The target was a DUF393 domain-containing protein from Rothia terrae, possibly a single domain of it. Its binding site was a mostly helical, hydrophobic surface with several basic residues.

Target sequence: MKPAFTGALLYDPDCGFCQKCASFAQRHFDLIAEIAPAYPDDLVAYRIDRGRFARAIPYVTEERQLAYGALAIGLALKTSHRRLIRGLGAVLISTPVRPIAERVYDWVSRNRYRMPGASDSCAL

Starting design, a 90-residue minibinder: PLPGESEEEYRERPTYEPSKNMLLMMFRAVREVPKSLSLKELKIYKRLLEFIFFVLLDIVDDPETKKLIKEEKKKILKEIDKHIKKKEAQ

In silico complex, binder last:
């Protein structure tokens, strides 16, 4: 049993683009929240719906609540040790910005398999 | 690793090839969204992008990737200004 759950942003390990985004975030964003691949046992444990997971990245908060998509990303960014990254997270989920952020996220999500980086260029 | 890059340089570079591909996709998405935004949304979007570019240039340390980000920033902000001017003239 973990003594303290800090929240988790759970990416699809079968998605090459998603792995690259996760690696970038792990390297640069310095989040208190975990960035981790979502395996079948994790989806069950966190009560994440498979259909929603297929469409948008989930964030499980410290209180075990679920958020998806740009909201999930913004909430996870707000856990950063870095003020600049926390600020970006707060902006992304703000009322005037969030609809725009969700539009960008939806475009990226629909096209993530069409990018050169989605191929097996980083197979190892 | 990148062509001509040593294994030592590769291990020291956290954001080279994978980050470039990710950034290129994001820049593509950024250019598509303005076509569907209102004038009010475009002005908000411009401010958001200025902040995002500032964040990217702060966190990315690879010189070639920084150059790409600076070049794309200039192009994208210029394109958004054109969308804003077009909507203001209507």
């Amino acid at each position: 049993m973990k003594p303290a759950f800090t929240g988790a942003l759970l990416y699809d390990p079968d998605c090459g683009f998603c792995q690259k985004c996760a690696s970038f975030a792990q390297r640069h964003f310095d989040l208190i929240a975990e960035i981790a691949p979502a395996y079948p046992d994790d989806l069950v444990a966190y009560r994440i719906d498979r259909g929603r997971f297929a469409r948008a990245i989930p964030y499980v908060t410290e209180e075990r609540q679920l958020a998806y998509g740009a909201l999930a990303i913004g909430l996870a960014l707000k856990t950063s040790h870095r003020r600049l990254i926390r600020g970006l997270g707060a902006v992304l989920i703000s009322t005037p910005v969030r609809p725009i952020a969700e539009r960008v996220y939806d475009w990226v999500s629909r096209n993530r398999y069409r990018m050169p980086g989605a191929s097996d260029s980083c197979a190892l | 690793p990148l062509p001509g890059e040593s294994e030592e340089e590769y291990r020291e570079r956290p954001t080279y090839e994978p980050s470039k591909n990710m950034l290129l996709m994001m820049f593509r998405a950024v250019r598509e969204v303005p076509k569907s935004l209102s004038l009010k949304e475009l002005k908000i979007y411009k401010r958001l992008l200025e902040f995002i570019f500032f964040v990217l240039l702060d966190i990315v340390d690879d010189p070639e990737t920084k150059k790409l980000i600076k070049e794309e920033k200039k192009k994208i902000l210029k394109e958004i200004d054109k969308h804003i001017k077009k909507k203001e003239a209507q």

All structures and binding effects described here were computed, and none was measured.

At the start, binder helix 1 lay against target F17, F24 and W107, while helix 2 ran past target I100, L88 and L84 to H28. Each design was made from the current lead, initially the starting design, and its mutations were carried forward only if it became the new lead. Mutations always refer to the binder.

The first design was E32D+E41I+I59L. Binder E32 had rested on target W107, E41 on target I100, and I59 on target F24, H28 and F29. The computed result was much weaker binding. No reliable pose emerged, so the loss could not be traced to any contact.

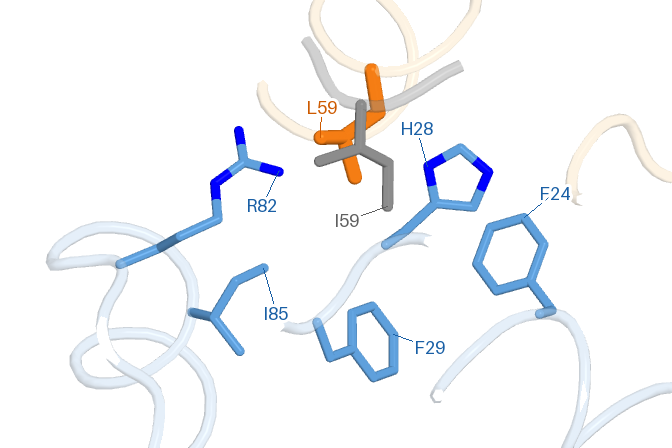
Binder I59L overlaid on the earlier pose near target F24, H28 and F29, with the old side chain gray, the new one orange and target residues blue. Dashes in these pictures mark polar contacts in a single prediction; only those that persist from model to model count as bonds in the text.

E32Y+E41V replaced the same two glutamates, next to target W107 and I100, with an aromatic and a branched side chain. As a result, predicted affinity fell sharply. Again the binder could not be placed with confidence. Hydrophobic neighbours were apparently not reason enough to remove these charges.

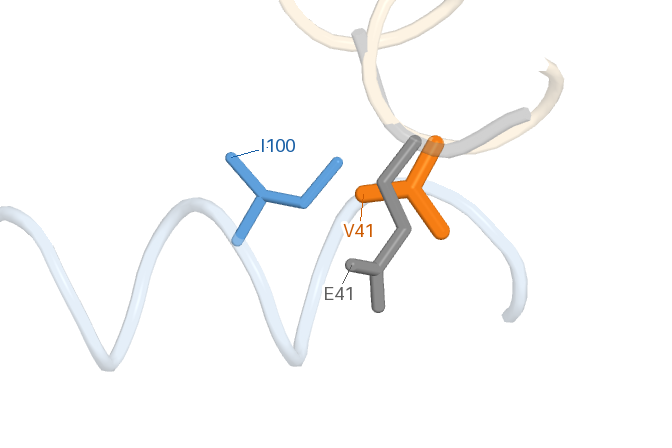
Binder E41V overlaid on the earlier pose beside target I100.

In P14W+M25I+E41F, binder P14 had grazed target R27, M25 had contacted target F17, W107, N111 and M115, and E41 had met target I100. Modelled engagement was reduced relative to the current lead. The pose shifted, with W14 brushing target K20 and F41 still on target I100. Binder I25 kept only target F17 and M115, perhaps for lack of methionine's reach.

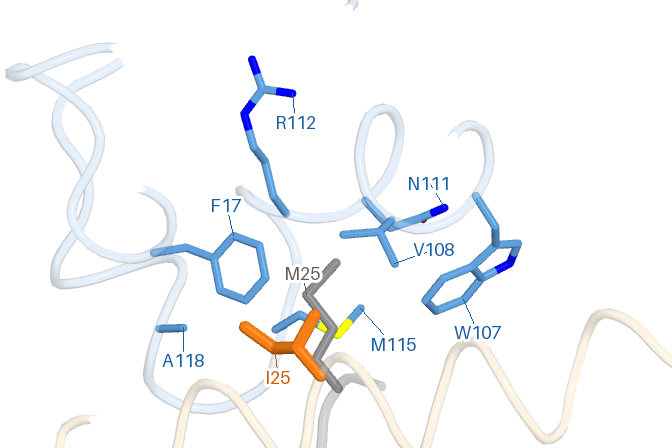
Binder M25I among target F17, W107, N111 and M115.

P18A+S36A changed a proline with no stable target contact and a serine just within reach of target R103. Predicted affinity stood about level with that of the current lead, which was retained. Binder A18 met target K20 and A36 made a backbone hydrogen bond to target R103, but contacts lost at target N111 and W107 may have offset these.

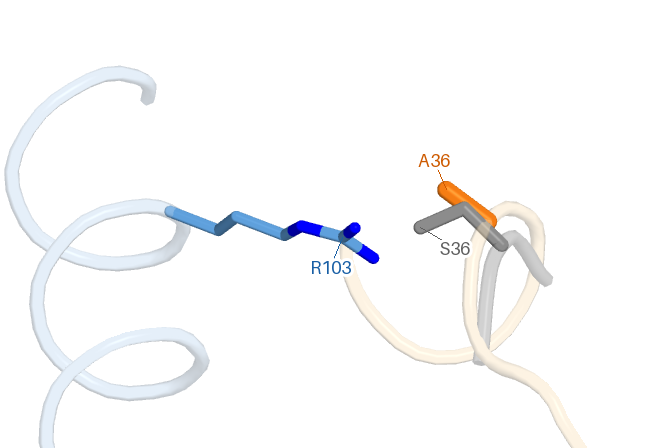
Binder S36A beside target R103.

M25L+R28F altered the methionine spanning target F17, W107, N111 and M115, and an arginine lying on target W107. The prediction for this variant was a loss of binding. In a shifted pose, L25 touched only target P116 and F28 found no lasting partner. Long, flexible side chains may fit around the target tryptophan more easily than branched or rigid ones.

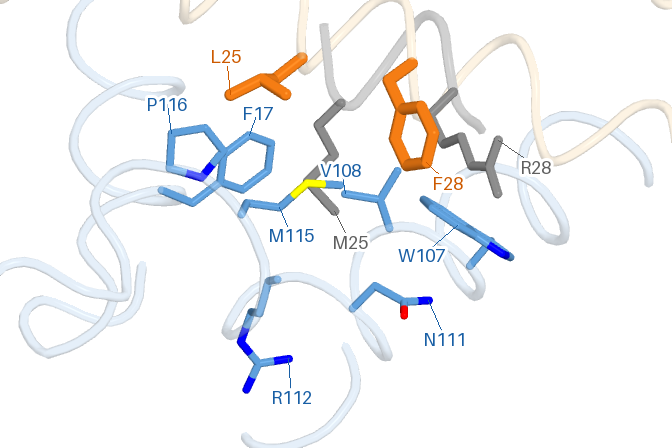
Binder M25L+R28F with target F17, W107, M115 and P116.

F51L+I59V trimmed two helix 2 residues. Binder F51 had covered target L84, G87, L88 and V91, and I59 had sat against target F24, H28 and F29. Tighter binding was computed, and this design became the current lead. V59 kept the isoleucine's contacts, including a backbone hydrogen bond to target H28, while L51 kept only target L88 and V91. Binder I44, L48 and V55 gained target V97, L92 and L88, respectively. The smaller side chains may have let the helix settle more closely, though neither mutation was tested alone.

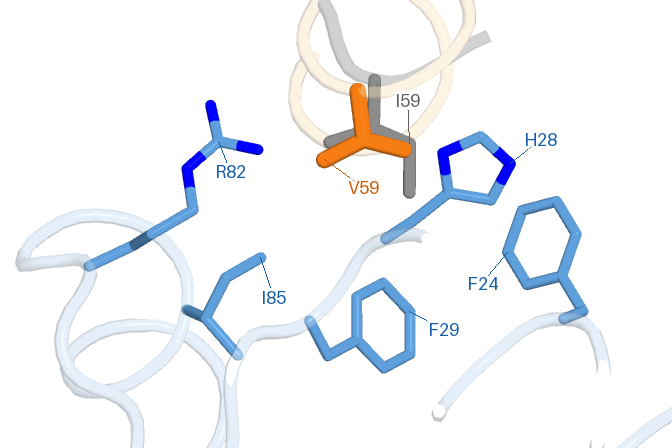
Binder I59V against target F24, H28 and F29.

Next came M22F+L37V+I44L. In the current lead, binder M22 touched target F17, K20, C21 and F24, L37 touched target I100 and R103, and I44 touched target P96, V97 and I100. With these mutations, expected affinity decreased greatly. L44 kept its partners, but F22 held only target F17 and C21, and V37 hardly reached target R103. A stiff ring and a shorter loop residue may both have contributed to the accompanying shift in pose.

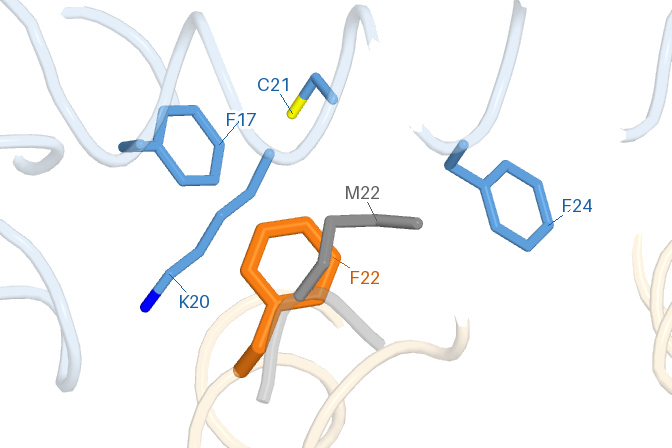
Binder M22F with target F17, K20, C21 and F24.

D58E+V60A lengthened an aspartate that formed a salt bridge with target R82 and leaned on target L84, and shortened a valine on target F24. The predicted effect was greatly reduced engagement. There was no dependable pose to inspect. Glutamate preserved the charge, so altered salt bridge geometry or lost valine packing were plausible causes.

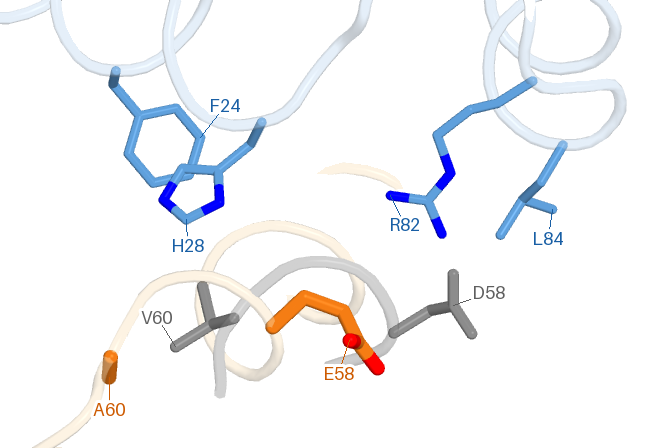
Binder D58E+V60A overlaid on the earlier pose near target F24, R82 and L84.

In R11E+P18F+L51F, binder R11 had lacked a stable contact, P18 had skimmed target K20, and L51 had touched target L88 and V91. Modelled affinity stood above that of the current lead, and this design took its place. E11 made a backbone hydrogen bond to target R27, F18 lay across target K20, C21 and F24, and the restored F51 regained target L84 and G87. Binder M22 gave up target C21 and F24, while binder M25 and R28 picked up target W107. An aromatic ring on the hydrophobic patch and an acid near an arginine both made chemical sense, but their contributions could not be separated from the reversion.

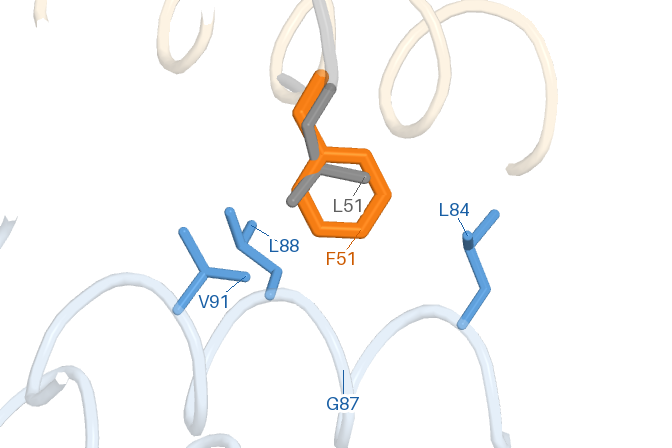
Binder L51F over target L84, G87, L88 and V91.

L24M+P34G+V55A changed a leucine on target M115 and P116, a proline without a steady partner, and a valine on target L84 and L88. Predicted binding was roughly at parity with the current lead, so the mutations were not kept. M24 and G34 made no lasting contact, and A55 held only target L84. New contacts from binder S19 and M22 may have compensated.

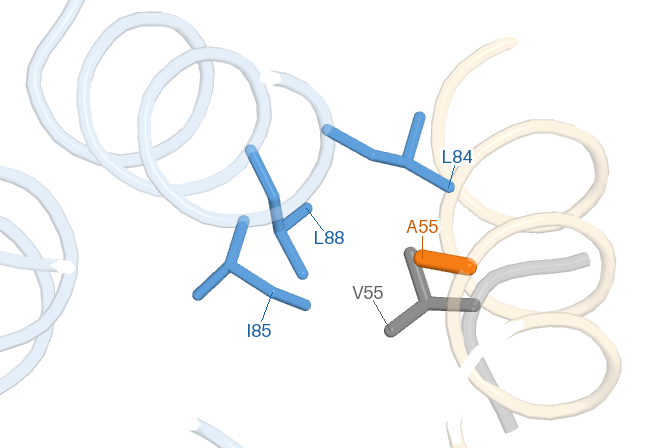
Binder V55A near target L84, I85 and L88.

Of the residues changed in P14I+F54I+L77M, only binder F54 had consistently touched the target, at L84. The calculation gave much weaker binding. I54 scarcely reached that leucine, and the other two stayed out of contact. Loss of the broad ring was the most visible explanation, although effects on the binder's own fold could not be excluded.

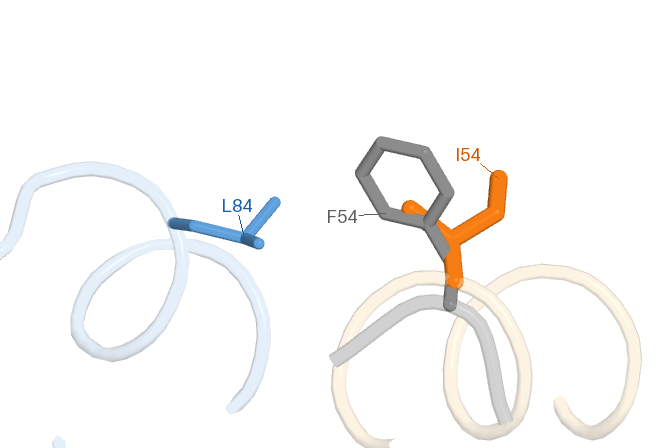
Binder F54I beside target L84.

E32V+L37D+E41D involved binder E32 on target W107, L37 on target R103, and E41, which now both touched target I100 and formed a salt bridge with target R103. Predicted affinity dropped steeply as a result, and no trustworthy pose was found. Aspartate offers less reach than glutamate and less nonpolar surface than leucine, which may have mattered here.

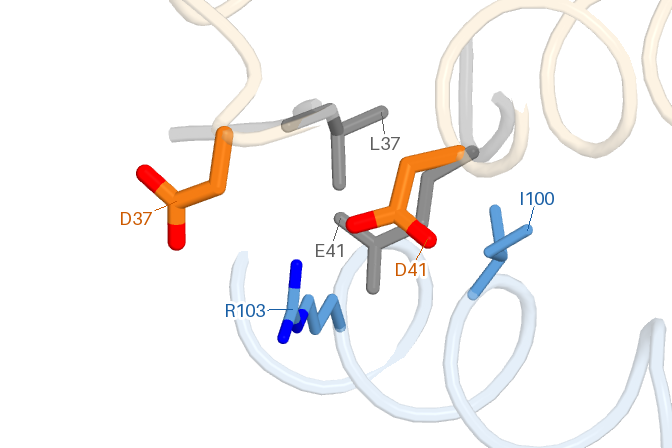
Binder L37D+E41D overlaid on the earlier pose near target I100 and R103.

F18E+E32D+I44S replaced the ring on target K20, C21 and F24, the glutamate on target W107, and the isoleucine on target P96, V97 and I100. Computed engagement was far lower than for the current lead. E18 and D32 had no persistent contacts, and S44 only grazed target P96 and I100. Stripping nonpolar surface from three patches at once probably accounted for the loss.

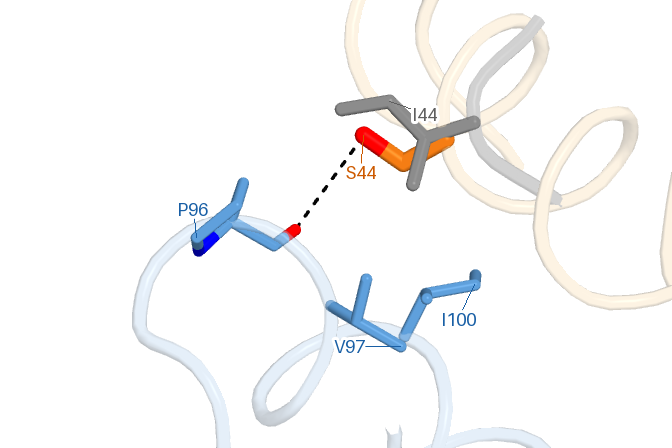
Binder I44S with target P96, V97 and I100.

V55A+L56W shrank the valine on target L84 and L88 and enlarged a leucine on target F24. Expected affinity stood far below that of the current lead. A55 kept only target L84, W56 made marginal contact with target F24, and helix 1 lost contacts with target W107, V108 and M115. Tryptophan may have been too bulky to take the leucine's place.

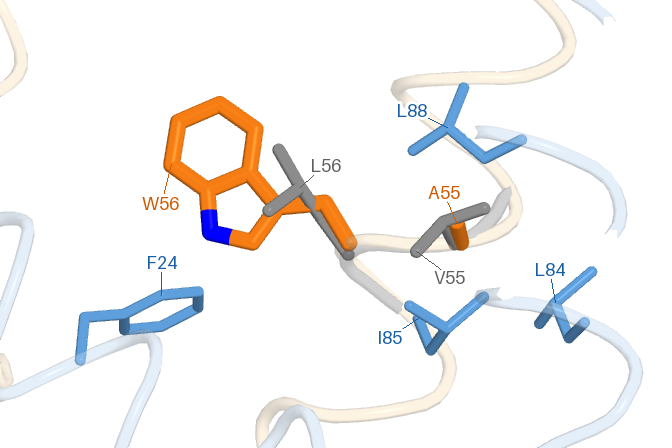
Binder V55A+L56W with target F24, L84 and L88.

L24M+L56W paired the same mutation beside target F24 with a change to the leucine on target M115 and P116. The outcome was a large predicted loss of binding. M24 lost both partners, and W56 again hardly met target F24. Since L24M and V55A had been tolerated together in an earlier design, L56W was the likelier cause in both designs that carried it.

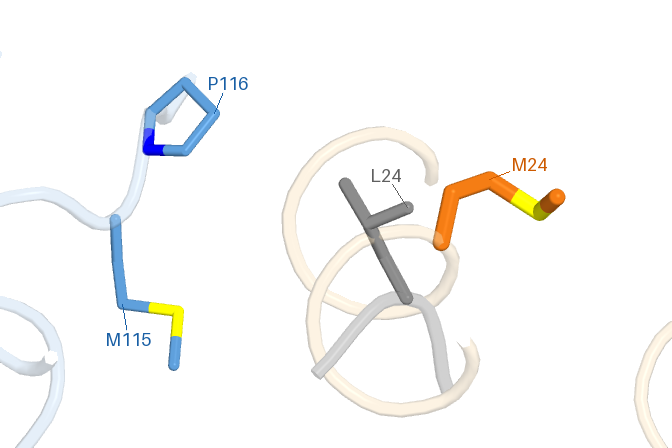
Binder L24M beside target M115 and P116.

In F27R+A29H+V55M, binder F27 had no regular target partner, A29 had sat on target W107, and V55 on target L84 and L88. Much weaker binding was computed. The pose moved, taking H29 to target I100 and M55 to target F24, while binder R27 stayed out of contact. The larger side chains at 29 and 55 may not have fitted the original arrangement.

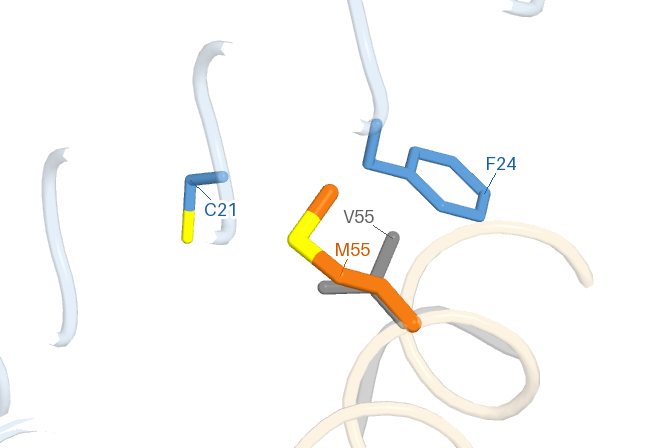
Binder V55M near target C21 and F24, with the old binder overlaid on the new pose.

P14I+V55A changed a proline lacking stable target contacts and the valine on target L84 and L88. Modelled affinity decreased. I14 found no partner, A55 only brushed target L84 and I85, and binder I44 lost target P96. Thinner packing along helix 2 was a possible reason, although alanine at 55 had been tolerated in another combination.

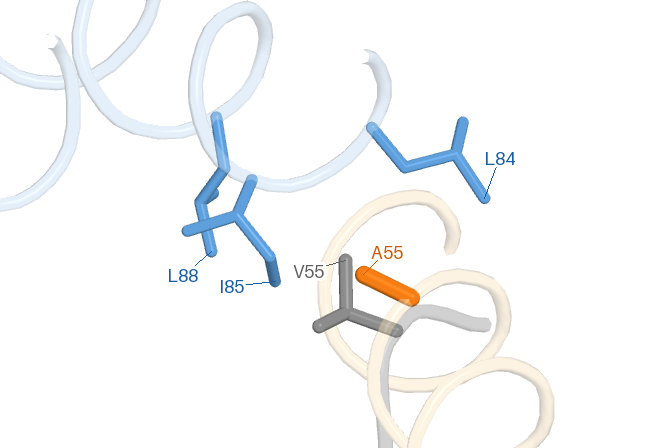
Binder V55A alongside target L84, I85 and L88.

V55A+P63E again shortened the valine on target L84 and L88, this time with a change to a helix 3 proline that had no steady target contact. Predicted engagement was greatly reduced. A55 retained target L84, E63 gained no partner, and helix 1 traded several contacts. The contacts did not explain why designs carrying V55A varied so widely.

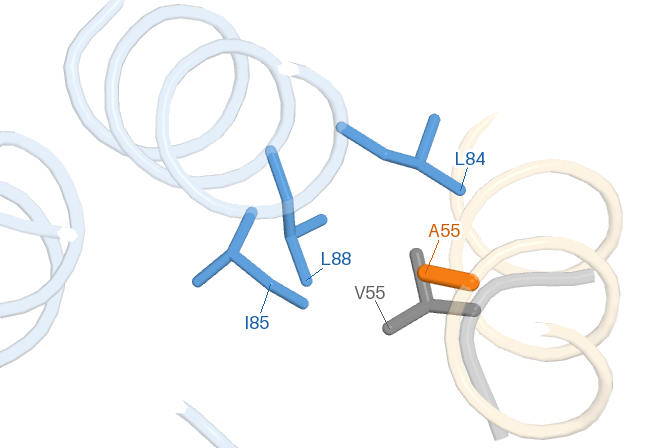
Binder V55A facing target L84, I85 and L88.

E11Q+E32K+V55I altered the glutamate hydrogen-bonded to target R27, the glutamate on target W107, and the valine on target L84 and L88. Computed affinity stood far below that of the current lead. In a shifted pose, Q11 lost the hydrogen bond, K32 stayed on target W107, and I55 kept only target L88. Removing two acids and adding a lysine may have suited this arginine-rich site poorly, and isoleucine may have crowded position 55.

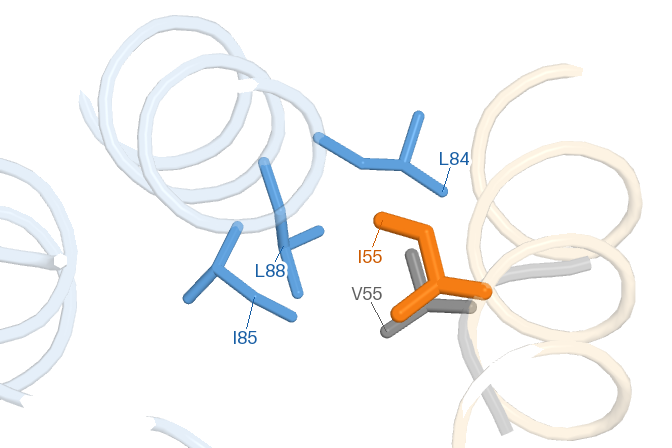
Binder V55I with target L84, I85 and L88.

The best design overall came from F51L+I59V followed by R11E+P18F+L51F. Because position 51 reverted, its net change was R11E+P18F+I59V. It was predicted to bind far better than the starting design, with a confidently modelled interface.

Final sequence: PLPGESEEEYEERPTYEFSKNMLLMMFRAVREVPKSLSLKELKIYKRLLEFIFFVLLDVVDDPETKKLIKEEKKKILKEIDKHIKKKEAQ

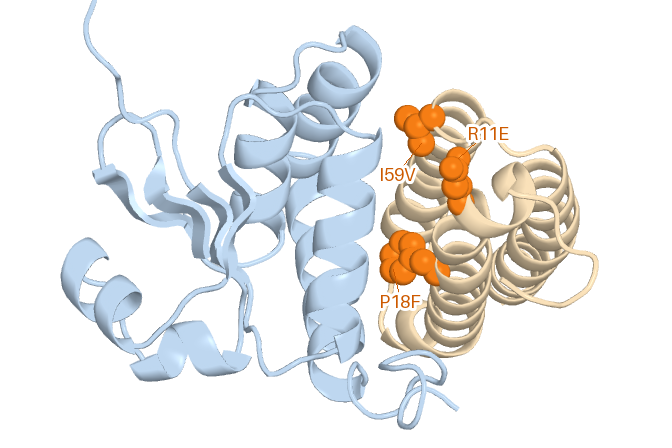
The final complex, with the target pale blue, the binder pale orange and the side chains that differ from the start shown as orange spheres.

The predictions favored two helices of closely fitted hydrophobic side chains, with acids near the target's arginines. Because mutations came in groups, these preferences by position remained inferences. On binder helix 1, they pointed to glutamate at 11 near target R27, an aromatic ring at 18 over target K20, C21 and F24, and a flexible methionine at 25 among target F17, W107, V108 and M115. Around target W107, they favored a small residue at binder position 29, flanked by the long side chains of R28 and E32.

On binder helix 2, the favored pattern was aliphatic I44 and L48 around target V97, aromatic F51 and F54 on target L84, and valines at 55 and 59, facing target L88 and H28 respectively. Leucine was also workable at 51. Binder L56 and the loop residue V60 covered target F24, while binder E41 and D58 formed salt bridges with target R103 and R82. The predictions disfavored combinations that removed or resized these acids, made 18 and 44 polar, put branched residues at 25, or added bulk at 22, 29, 55 or 56. Alanine at 55 was tolerated once but never accompanied a predicted gain.